# Reworking a Nanobody Interface on 5'-Nucleotidase

The target is 5'-nucleotidase from Micrococcales, possibly a single domain of it.

Target sequence: MRVLITNDDGIDSPGLVTLAHVAADAGHDVIVAAPNRQYSGYSAALSGEAENGVVKTSPGRPDGLREGIESIAVHASPALIAYAAGLGAFGQRPDLLLSGINLGPNVGPAVIHSGTVGAALSASAQGIPALASSIAAEHPKHWDTAYLVLTRAFEWFTSQTQDTRVLNVNIPDVPPAELRGLRAARLATFDVDTDVVNQQIDKLLFRPFASHDVHFEDDTDAGYLARGWATMSLLRSHSHDDGAVVLPGFDTESEEVRR

Starting nanobody, numbered sequentially like the target: QVQLQESGGGLVQAGGSLRLSCAASGSTSRIYVMGWYRQAPGKQRELLASITYFGTTYYADSVKDRFTISRDNAKNTVYLQINSLKPEDTAVYYCNSKELGEDFGIIDYWGQGTQVTVSS

Modelled complex:
Amino acid sequence: MRVLITNDDGIDSPGLVTLAHVAADAGHDVIVAAPNRQYSGYSAALSGEAENGVVKTSPGRPDGLREGIESIAVHASPALIAYAAGLGAFGQRPDLLLSGINLGPNVGPAVIHSGTVGAALSASAQGIPALASSIAAEHPKHWDTAYLVLTRAFEWFTSQTQDTRVLNVNIPDVPPAELRGLRAARLATFDVDTDVVNQQIDKLLFRPFASHDVHFEDDTDAGYLARGWATMSLLRSHSHDDGAVVLPGFDTESEEVRR
Amino acid sequence: QVQLQESGGGLVQAGGSLRLSCAASGSTSRIYVMGWYRQAPGKQRELLASITYFGTTYYADSVKDRFTISRDNAKNTVYLQINSLKPEDTAVYYCNSKELGEDFGIIDYWGQGTQVTVSS
């Protein structure tokens, strides 16, 4: 399959290398197309620079990327890269998109603000199955653990019937000996009475899920991650609630038309 | 199943070097991360180094300037070059392979170990 690798940390991020190698080792045709700079916190924003009506690109390649894997820097947000890829901007339309590996977790409500998750959701909205991945450290030491987790998560993901949902994977930055395994998890919720909820908006935007002192529910992504498990969660692309919006008086038009 | 066989241990003087080898056999297509551990008498087994299929490496802080892990994918063999050996490096050295199983639990494969003894 044709697999596009992107992120929100930029083309020089070491997380791209591990993620690209996971896909290439699974036997796929891999291209790395990642932002020329960091786009942390951009969510699904479609932001970029155009040149002659096309998204601007430049040479770019993360250190340690296997020879033969195509790599380019893109002057765009990760969500715009995903969108443009679906239109063929980087050659053949991808069959899969992998976003990450993000430096820092993307758990619970933080997923809505994540450029890593935003790229995957943008791809999924175009019918491209997508996986978002994160390792829970600003300066990760354990790319070996990330490789182990993502190899298995990616294998599972590609064995499933593909739909519009995104697989979101979070990895603890621990040695393989300390990894407890991989768990399916719900997204964490915040206790409305916690100090995190009561903090200034600037603090929440600055470090939304960095602390391990916060109590998390045991069966959530944040809860499992704090206890040394890697997690995976299916995220829905945007959709309506199947519950009906009932407005007074609208049904009478249907009866008049039918007769 | 994966089977691991270590070799290259032995007696060496302080300041010396050894090259440990770990040959893997069986279902090698499922070996994703390989590593070297050691266990001194009365101590817990500790991770020293690991390597992915591509050659991405990790080293414990205690050994990162003296030990080098490498692999030869054609031979399904992982090596640990251990230099500037000290008496406190005396231990049984184990090769390990890790994968996540069908239940997403950790599956470890271990070799029988090779003894390294460093004399003063």
């Amino acid at each position: 399959m044709r697999v596009l690798i992107t992120n929100d940390d930029g083309i020089d991020s070491p997380g791209l290398v591990t993620l690209a190698h996971v896909a290439a080792d699974a036997g796929h045709d891999v291209i790395v197309a990642a932002p020329n700079r960091q786009y942390s916190g951009y969510s699904a924003a479609l932001s970029g620079e155009a040149e002659n009506g096309v998204v601007k690109t430049s040479p770019g390649r993360p250190d340690g990327l296997r020879e033969g894997i195509e790599s380019i820097a893109v002057h765009a947000s990760p969500a715009l890269i995903a969108y443009a890829a679906g239109l063929g901007a980087f050659g053949q339309r991808p069959d899969l998109l992998l976003s990450g590996i993000n430096l820092g977790p993307n758990v619970g409500p933080a997923v809505i603000h994540s450029g890593t998750v935003g790229a995957a959701l943008s791809a999924s909205a175009q019918g491209i199955p997508a996986l978002a991945s994160s390792i829970a450290a600003e300066h990760p030491k354990h790319w070996d653990t990330a490789y182990l987790v993502l190899t298995r998560a990616f294998e599972w993901f590609t064995s499933q019937t593909q739909d519009t949902r995104v697989l979101n994977v979070n990895i603890p930055d621990v040695p393989p000996a300390e990894l407890r395994g991989l768990r399916a998890a719900r997204l964490a919720t915040f206790d409305v009475d916690t100090d995190v909820v009561n903090q200034q908006i600037d603090k929440l935007l600055f470090r939304p899920f960095a602390s391990h002192d916060v109590h998390f529910e045991d069966d959530t992504d944040a809860g499992y991650l704090a206890r040394g498990w890697a997690t995976m969660s299916l995220l829905r692309s945007h959709s309506h609630d199947d519950g009906a919006v009932v407005l007074p008086g609208f049904d009478t038009e249907s009866e008049e038309v039918r007769r | 199943q994966v089977q691991l066989q270590e070799s290259g241990g032995g007696l060496v003087q302080a300041g010396g070097s050894l090259r440990l080898s770990c040959a893997a056999s069986g279902s090698t297509s499922r070996i994703y991360v390989m590593g070297w551990y050691r266990q001194a008498p009365g101590k817990q087994r500790e991770l020293l180094a690991s390597i992915t299929y591509f050659g991405t490496t990790y080293y414990a802080d205690s050994v990162k300037d003296r030990f080098t892990i490498s692999r030869d994918n054609a031979k399904n063999t992982v090596y640990l070059q251990i230099n500037s050996l000290k008496p406190e490096d005396t231990a049984v050295y184990y090769c390990n392979s890790k994968e996540l199983g069908e239940d997403f639990g950790i599956i470890d494969y271990w070799g029988q170990g090779t003894q390294v003894t460093v004399s003063s």

Every structure and every effect on binding described here was computed by a prediction model; these are reasonable guesses, not measurements.

## Round 1: F104V

In our computational screen, F104V was predicted to weaken binding, by a clear margin, so the starting design remained the current lead.

Phe104 sits in CDR3. In the starting model its ring lay against the target's Arg152, Trp156, Leu182 and Met232, while its backbone shared a hydrogen bond with the backbone of the target's Leu182. With valine in its place, the model could not settle on a trustworthy pose, so no replacement contacts can be described. A likely reason for the drop is size: valine is also hydrophobic, but it is much smaller than phenylalanine and has no aromatic ring to cover so broad a patch.

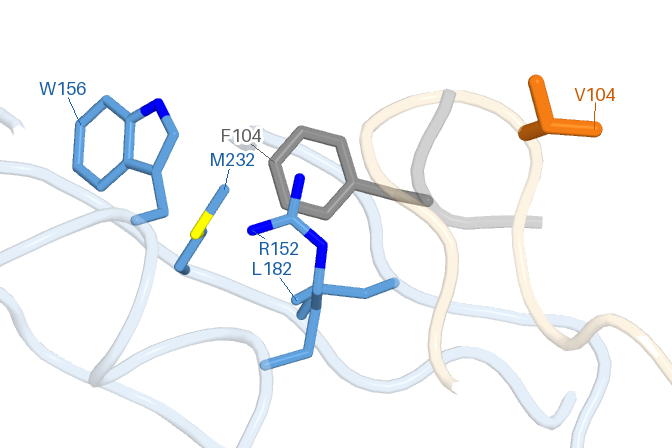
Close-up of F104V, laid onto the earlier design's pose, with the old side chain in gray, the new one in orange and the target's Arg152, Trp156, Leu182 and Met232 in blue. Only one of the repeated predictions is pictured each time, with dashes for its possible hydrogen bonds; a bond that most other predictions lack is treated as absent in the text.

## Round 2: L100R

Variant L100R was annotated by the model as affinity-lowering, again by a clear margin, and the current lead did not change.

Leu100, also in CDR3, rested among the target's Leu148, Val149, Arg152, Gly181 and Leu182. Most of that surface is nonpolar, which suits a leucine. Once arginine was introduced, no reliable placement emerged, so its new surroundings are unknown. The chemistry nonetheless suggests a problem: the replacement put a positive charge where a greasy side chain had been, close to the target's own positively charged Arg152.

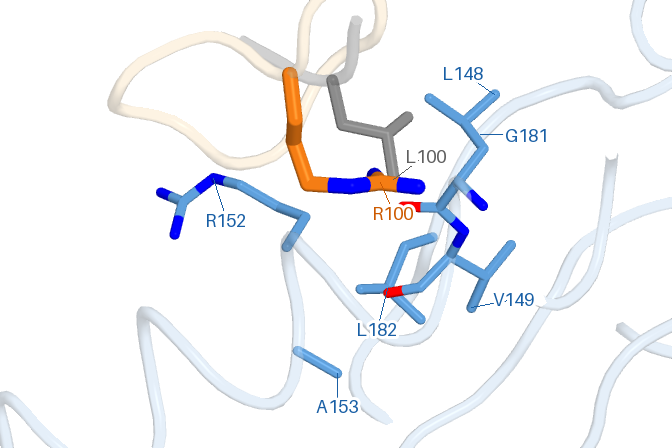
Close-up of L100R, laid onto the earlier design's pose, with the target's Leu148, Val149, Arg152, Ala153, Gly181 and Leu182.

## Round 3: L100I

Predicted effect of L100I in the binder: it weakened binding to the target, plainly rather than drastically. The current lead stayed as it was.

This was a much gentler replacement at the same CDR3 position. Isoleucine matches leucine in size and hydrophobicity and differs only in where the chain branches. The original Leu100 touched the target's Leu148, Val149, Arg152, Gly181 and Leu182; for Ile100 the model again gave no dependable pose. Loss of hydrophobic character cannot be the explanation here. Side-chain shape may matter at this spot, but without readable contacts that remains a guess.

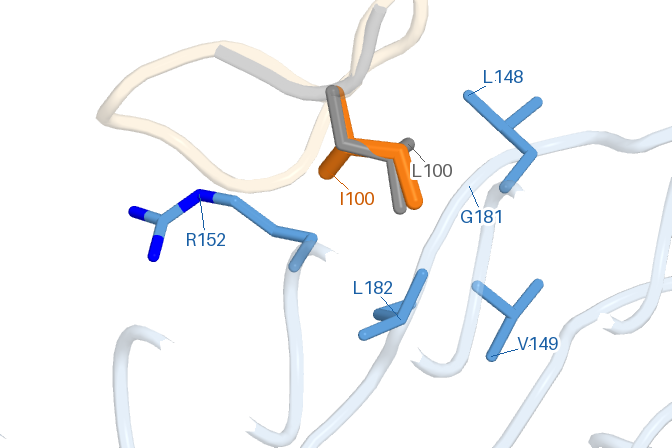
Close-up of L100I, with the target's Leu148, Val149, Arg152, Gly181 and Leu182.

## Round 4: Y32K

For the binder carrying Y32K, the association with the target was predicted to be strongly favored over the current lead. The design with Lys32 therefore became the new lead.

Tyr32 lies in CDR1, where it had leaned on the target's Tyr147, Leu148 and Thr151. Lys32 kept its contacts with Tyr147 and Thr151, gave up Leu148, and formed a salt bridge with the target's Asp25. Elsewhere, the binder's Phe54 reached the target's Ala24, Tyr58 reached Lys141, and Lys98 reached Leu148. The most natural inference is one of charge: a positive side chain could pair with a negative target residue that the neutral tyrosine had left unanswered.

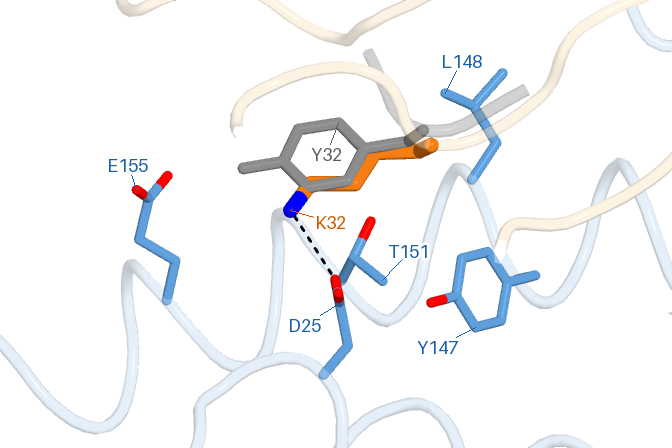
Close-up of Y32K, with the target's Asp25, Tyr147, Leu148, Thr151 and Glu155.

## Round 5: S50N/Y53K/F104W

Per the model, S50N/Y53K/F104W probably lowered affinity for the target, and by a large amount. The Lys32 design remained the current lead.

Two of these replacements were in CDR2. Ser50 had been hydrogen-bonded to the target's Asp144 and in close contact with it; Asn50 retained the hydrogen bond but not the packing. Tyr53 had made only marginal contact with Asp25 and Tyr147, whereas Lys53 settled against Tyr147. In CDR3, Trp104 reproduced every listed contact of Phe104, including the backbone hydrogen bond with Leu182.

The clearer losses were elsewhere: Lys32 no longer formed its salt bridge with the target's Asp25, and the binder's Arg30 ended up close to the target's Arg152, which carries the same charge. Both changes are plausibly unfavorable, but with three replacements made together, none can be singled out.

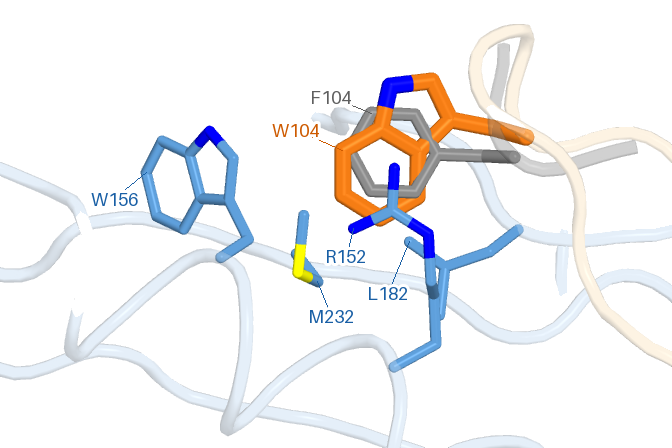
Close-up of F104W, with the target's Arg152, Trp156, Leu182 and Met232.

## Round 6: F104V

In our computational screen, F104V was predicted to weaken binding severely when tried in the Lys32 background. The current lead was kept.

This repeated the replacement of Round 1 in a different design. Phe104 still spanned the target's Arg152, Trp156, Leu182 and Met232 and still shared its backbone hydrogen bond with Leu182. As before, the valine version produced no pose firm enough to interpret. The same inference holds: valine is probably too small to fill the space that the aromatic ring occupied. Lys32, at the other end of the interface's chemistry, did not make up for it.

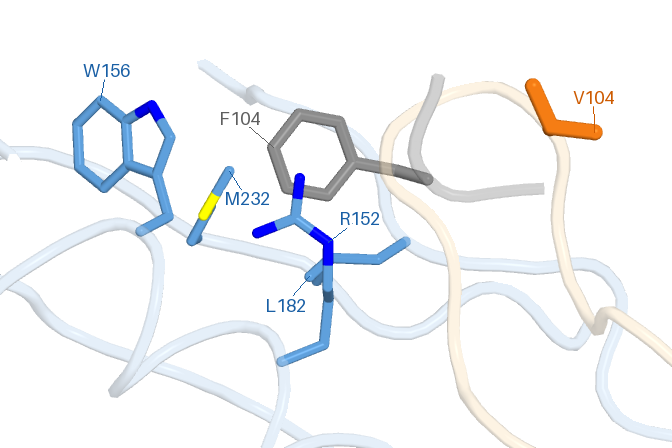
Close-up of F104V in the Lys32 design, laid onto the earlier design's pose, with the target's Arg152, Trp156, Leu182 and Met232.

## Round 7: K32Y/Y58N/I106F

Variant K32Y/Y58N/I106F was annotated by the model as strongly affinity-lowering, and the current lead held its place.

The CDR1 replacement restored the original tyrosine at position 32, removing the lysine that bridged to the target's Asp25 and touched Tyr147 and Thr151. In CDR2, Tyr58 had packed against the target's Lys141 and His142, and asparagine is a smaller, more polar substitute. In CDR3, Ile106 had lain against Leu179, Arg180 and Gly181, and phenylalanine is bulkier. None of the three new side chains was placed with confidence. Losing the positive charge at position 32 fits the result of Round 4, but the shares of the other two replacements cannot be separated.

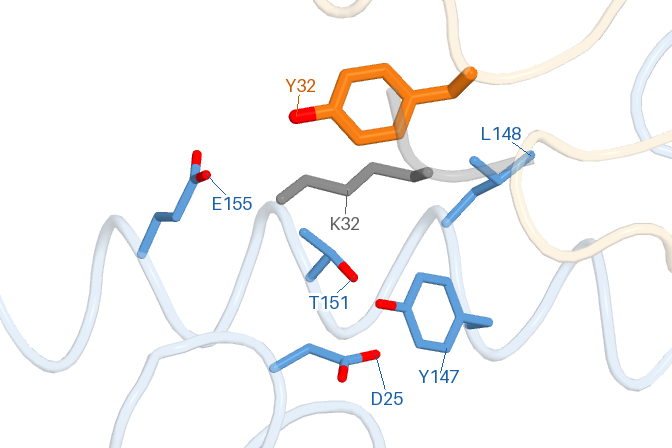
Close-up of K32Y, with the target's Asp25, Tyr147, Leu148, Thr151 and Glu155.

## Round 8: I106V

Predicted effect of I106V in the binder: it strengthened binding to the target by a clear margin. The design with both Lys32 and Val106 became the new lead.

Ile106, in CDR3, had touched the target's Leu179, Arg180 and Gly181. The slightly smaller Val106 kept only the contact with Leu179. On a simple tally this looks like a loss, so the contacts do not explain the gain. Valine does preserve the hydrophobic character that suits Leu179, and perhaps its smaller size sits more easily there.

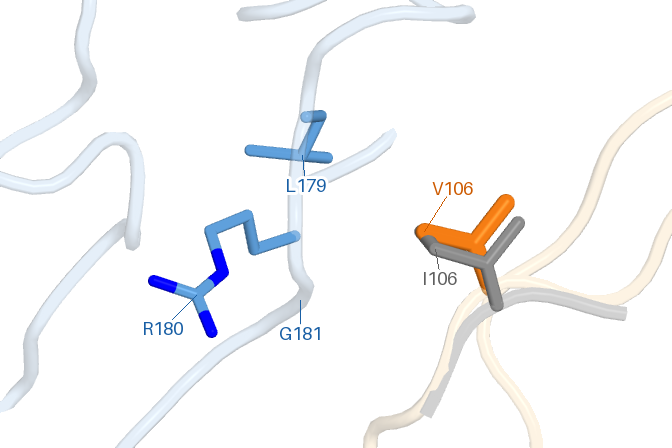
Close-up of I106V, with the target's Leu179, Arg180 and Gly181.

## Round 9: V33M

For the binder carrying V33M, the association with the target was predicted to be disfavored relative to the current lead, by a clear margin. The lead was unchanged.

Val33 is a CDR1 residue that had packed against the target's Asp144 and Leu148. The longer Met33 kept Asp144 but exchanged Leu148 for Tyr147, and the binder's Phe54 lost its contact with the target's Ala24. Both valine and methionine are hydrophobic, and one neighbor was simply traded for another, so these modest shifts do not clearly account for the drop.

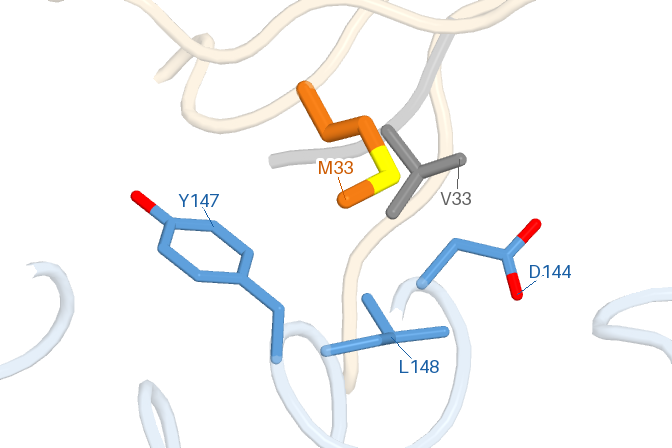
Close-up of V33M, with the target's Asp144, Tyr147 and Leu148.

## Round 10: I107A

Per the model, I107A probably lowered affinity for the target by a large amount, and the current lead was retained.

Ile107 is near the end of CDR3. It had no lasting contact with the target, and neither did Ala107. The interface therefore offers no direct explanation. The replacement did remove a good deal of hydrophobic bulk, which might matter within the binder itself, but the contacts cannot test that idea.

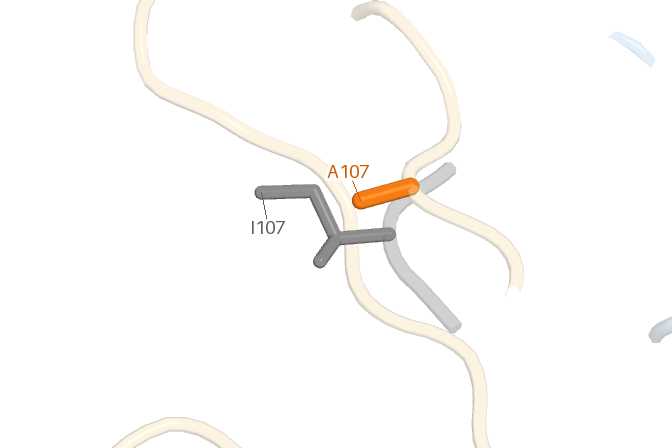
Close-up of I107A, where no target residue is close enough to be drawn.

## Round 11: F54I/L100F/G101D

In our computational screen, F54I/L100F/G101D was predicted to weaken binding greatly, leaving the current lead in place.

In CDR2, Phe54 had touched the target's His21, Ala24, Asp25, Arg66 and Tyr147; Ile54 kept only Tyr147. In CDR3, Phe100 gave up Leu148, gained Leu179, and kept Arg152 and Leu182. Next to it, Gly101 had made a hydrogen bond to Arg152 through its own backbone, and Asp101 lost it.

The whole pose moved as well. Lys32 lost all its contacts, including the salt bridge, while Val33 and Leu47 found new neighbors around the target's Pro176 and Ala177. Losing so many established contacts probably outweighed the new ones, though the replacements cannot be ranked by blame.

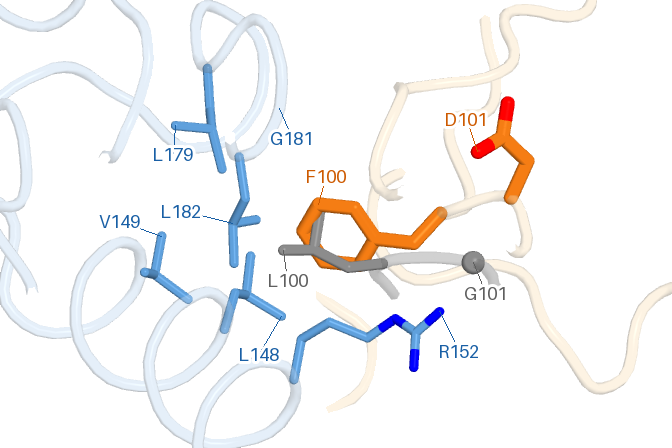
Close-up of L100F and G101D, with the target's Leu148, Val149, Arg152, Leu179, Gly181 and Leu182.

## Round 12: K32F

Variant K32F was annotated by the model as strongly affinity-lowering. The current lead stayed put.

Here position 32 in CDR1 was changed alone. Lys32 had bridged to the target's Asp25 and rested against Tyr147 and Thr151; Phe32 touched only Leu148. The pose shifted, and Ser50 lost its hydrogen bond to the target's Asp144, while Val33, Thr52 and Tyr58 made new contacts at Pro175 and Pro176. A reasonable inference is that an uncharged ring, however hydrophobic, could not replace the lysine's attraction to Asp25.

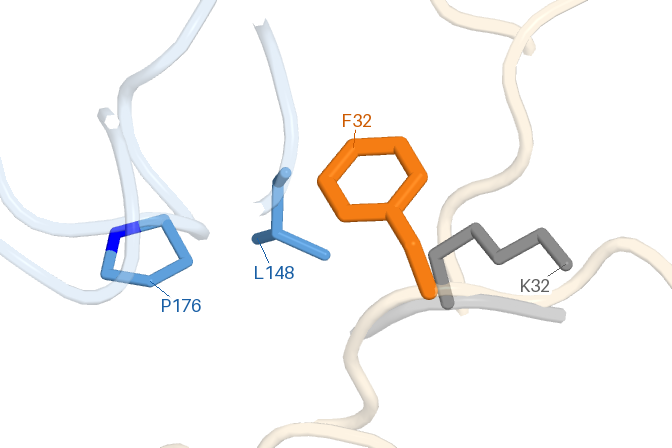
Close-up of K32F, with the old binder laid onto the new pose and the target's Leu148 and Pro176.

## Round 13: K32Q/K98I/V106W

Predicted effect of K32Q/K98I/V106W in the binder: it weakened binding to the target substantially. The current lead did not change.

In CDR1, Gln32 lost the salt bridge with the target's Asp25 and touched Leu148 instead. In CDR3, Ile98 kept the contacts of Lys98 with Leu148 and Pro176. The large Trp106 spread from Leu179 alone to Leu148, Val149, Arg152, Gly181 and Leu182 as well. Meanwhile, Val33 lost Asp144, and Phe54 lost His21 and Ala24.

More contact at one position thus did not mean a better design. Glutamine is polar but neutral, so the missing charge may have contributed; the combination prevents a firmer claim.

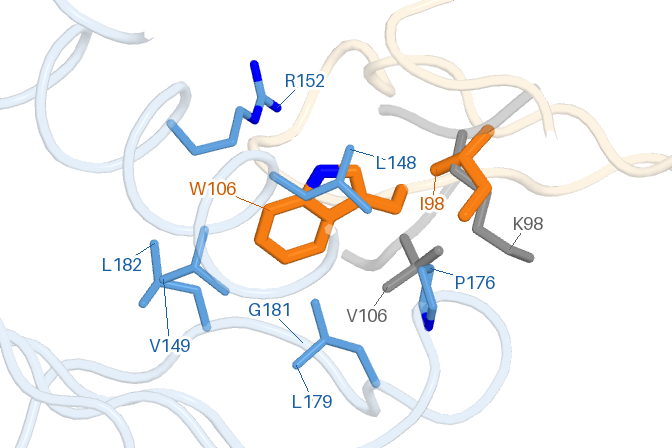
Close-up of V106W and K98I, with the target's Leu148, Val149, Arg152, Pro176, Leu179, Gly181 and Leu182.

## Round 14: V33L/K98A/I107A

For the binder carrying V33L/K98A/I107A, the association with the target was predicted to be clearly favored over the current lead. All three replacements were carried forward.

In CDR1, Leu33 kept the target's Asp144 and exchanged Leu148 for Pro176. In CDR3, Ala98 retained only a trace of contact with Leu148, and Ala107, like Ile107, touched nothing steadily. Around them, the side chain of Tyr37 formed a hydrogen bond to the backbone of the target's Ala177, and Thr56 formed one to His21. Against this, Lys32 lost its salt bridge with Asp25.

The new hydrogen bonds may have helped offset that loss. I107A alone had looked harmful in Round 10, so its effect seems to depend on its companions; which of them mattered is unresolved.

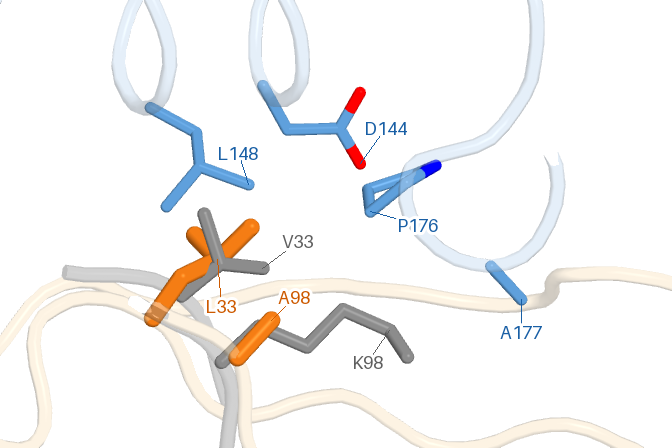
Close-up of V33L and K98A, with the target's Asp144, Leu148, Pro176 and Ala177.

## The resulting design

The best design overall combined Y32K, I106V and V33L/K98A/I107A, and was predicted to bind far better than the starting nanobody.

Final sequence: QVQLQESGGGLVQAGGSLRLSCAASGSTSRIKLMGWYRQAPGKQRELLASITYFGTTYYADSVKDRFTISRDNAKNTVYLQINSLKPEDTAVYYCNSAELGEDFGVADYWGQGTQVTVSS

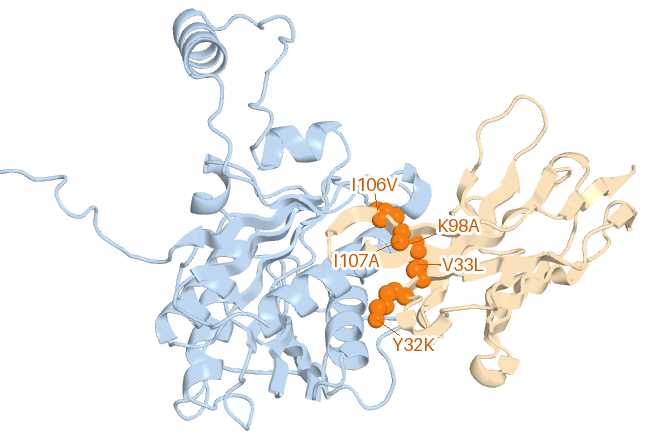
The whole final complex, with the target in pale blue, the binder in pale orange, and the side chains that differ from the start shown as orange spheres.

## What this target wants from a binder

The predictions favor a hydrophobic CDR3 core. Position 104 calls for a large aromatic side chain against the target's Arg152, Trp156, Leu182 and Met232: valine failed twice, while tryptophan kept the contacts but was tested only in a losing combination. Position 100 favors leucine; arginine and isoleucine each did worse alone, and phenylalanine appeared only in a losing group. Gly101 is worth keeping for its backbone hydrogen bond to Arg152, though aspartate there was never isolated. At position 106, compact valine was preferred to isoleucine, and larger aromatics appeared only in losing combinations.

In CDR1, position 32 favors lysine. Tyrosine, phenylalanine and glutamine all fared worse, the last only in company. Attraction to the target's Asp25 is a plausible reason, but the final model lacks the direct salt bridge, so that explanation is incomplete. Position 33 wants a hydrophobic side chain, with leucine promising and methionine disfavored.

Around this core, polar groups help at the edge: Ser50 hydrogen-bonds to Asp144, Thr56 to His21 and Arg66, and Tyr58 to Thr18. Phe54 contributes aromatic packing near Asp25. What to avoid is shrinking Phe104, putting a positive charge at position 100, or removing the one at position 32. Position 107 deserves caution, because alanine looked harmful alone yet belongs to the best design; restoring isoleucine there remains an open question.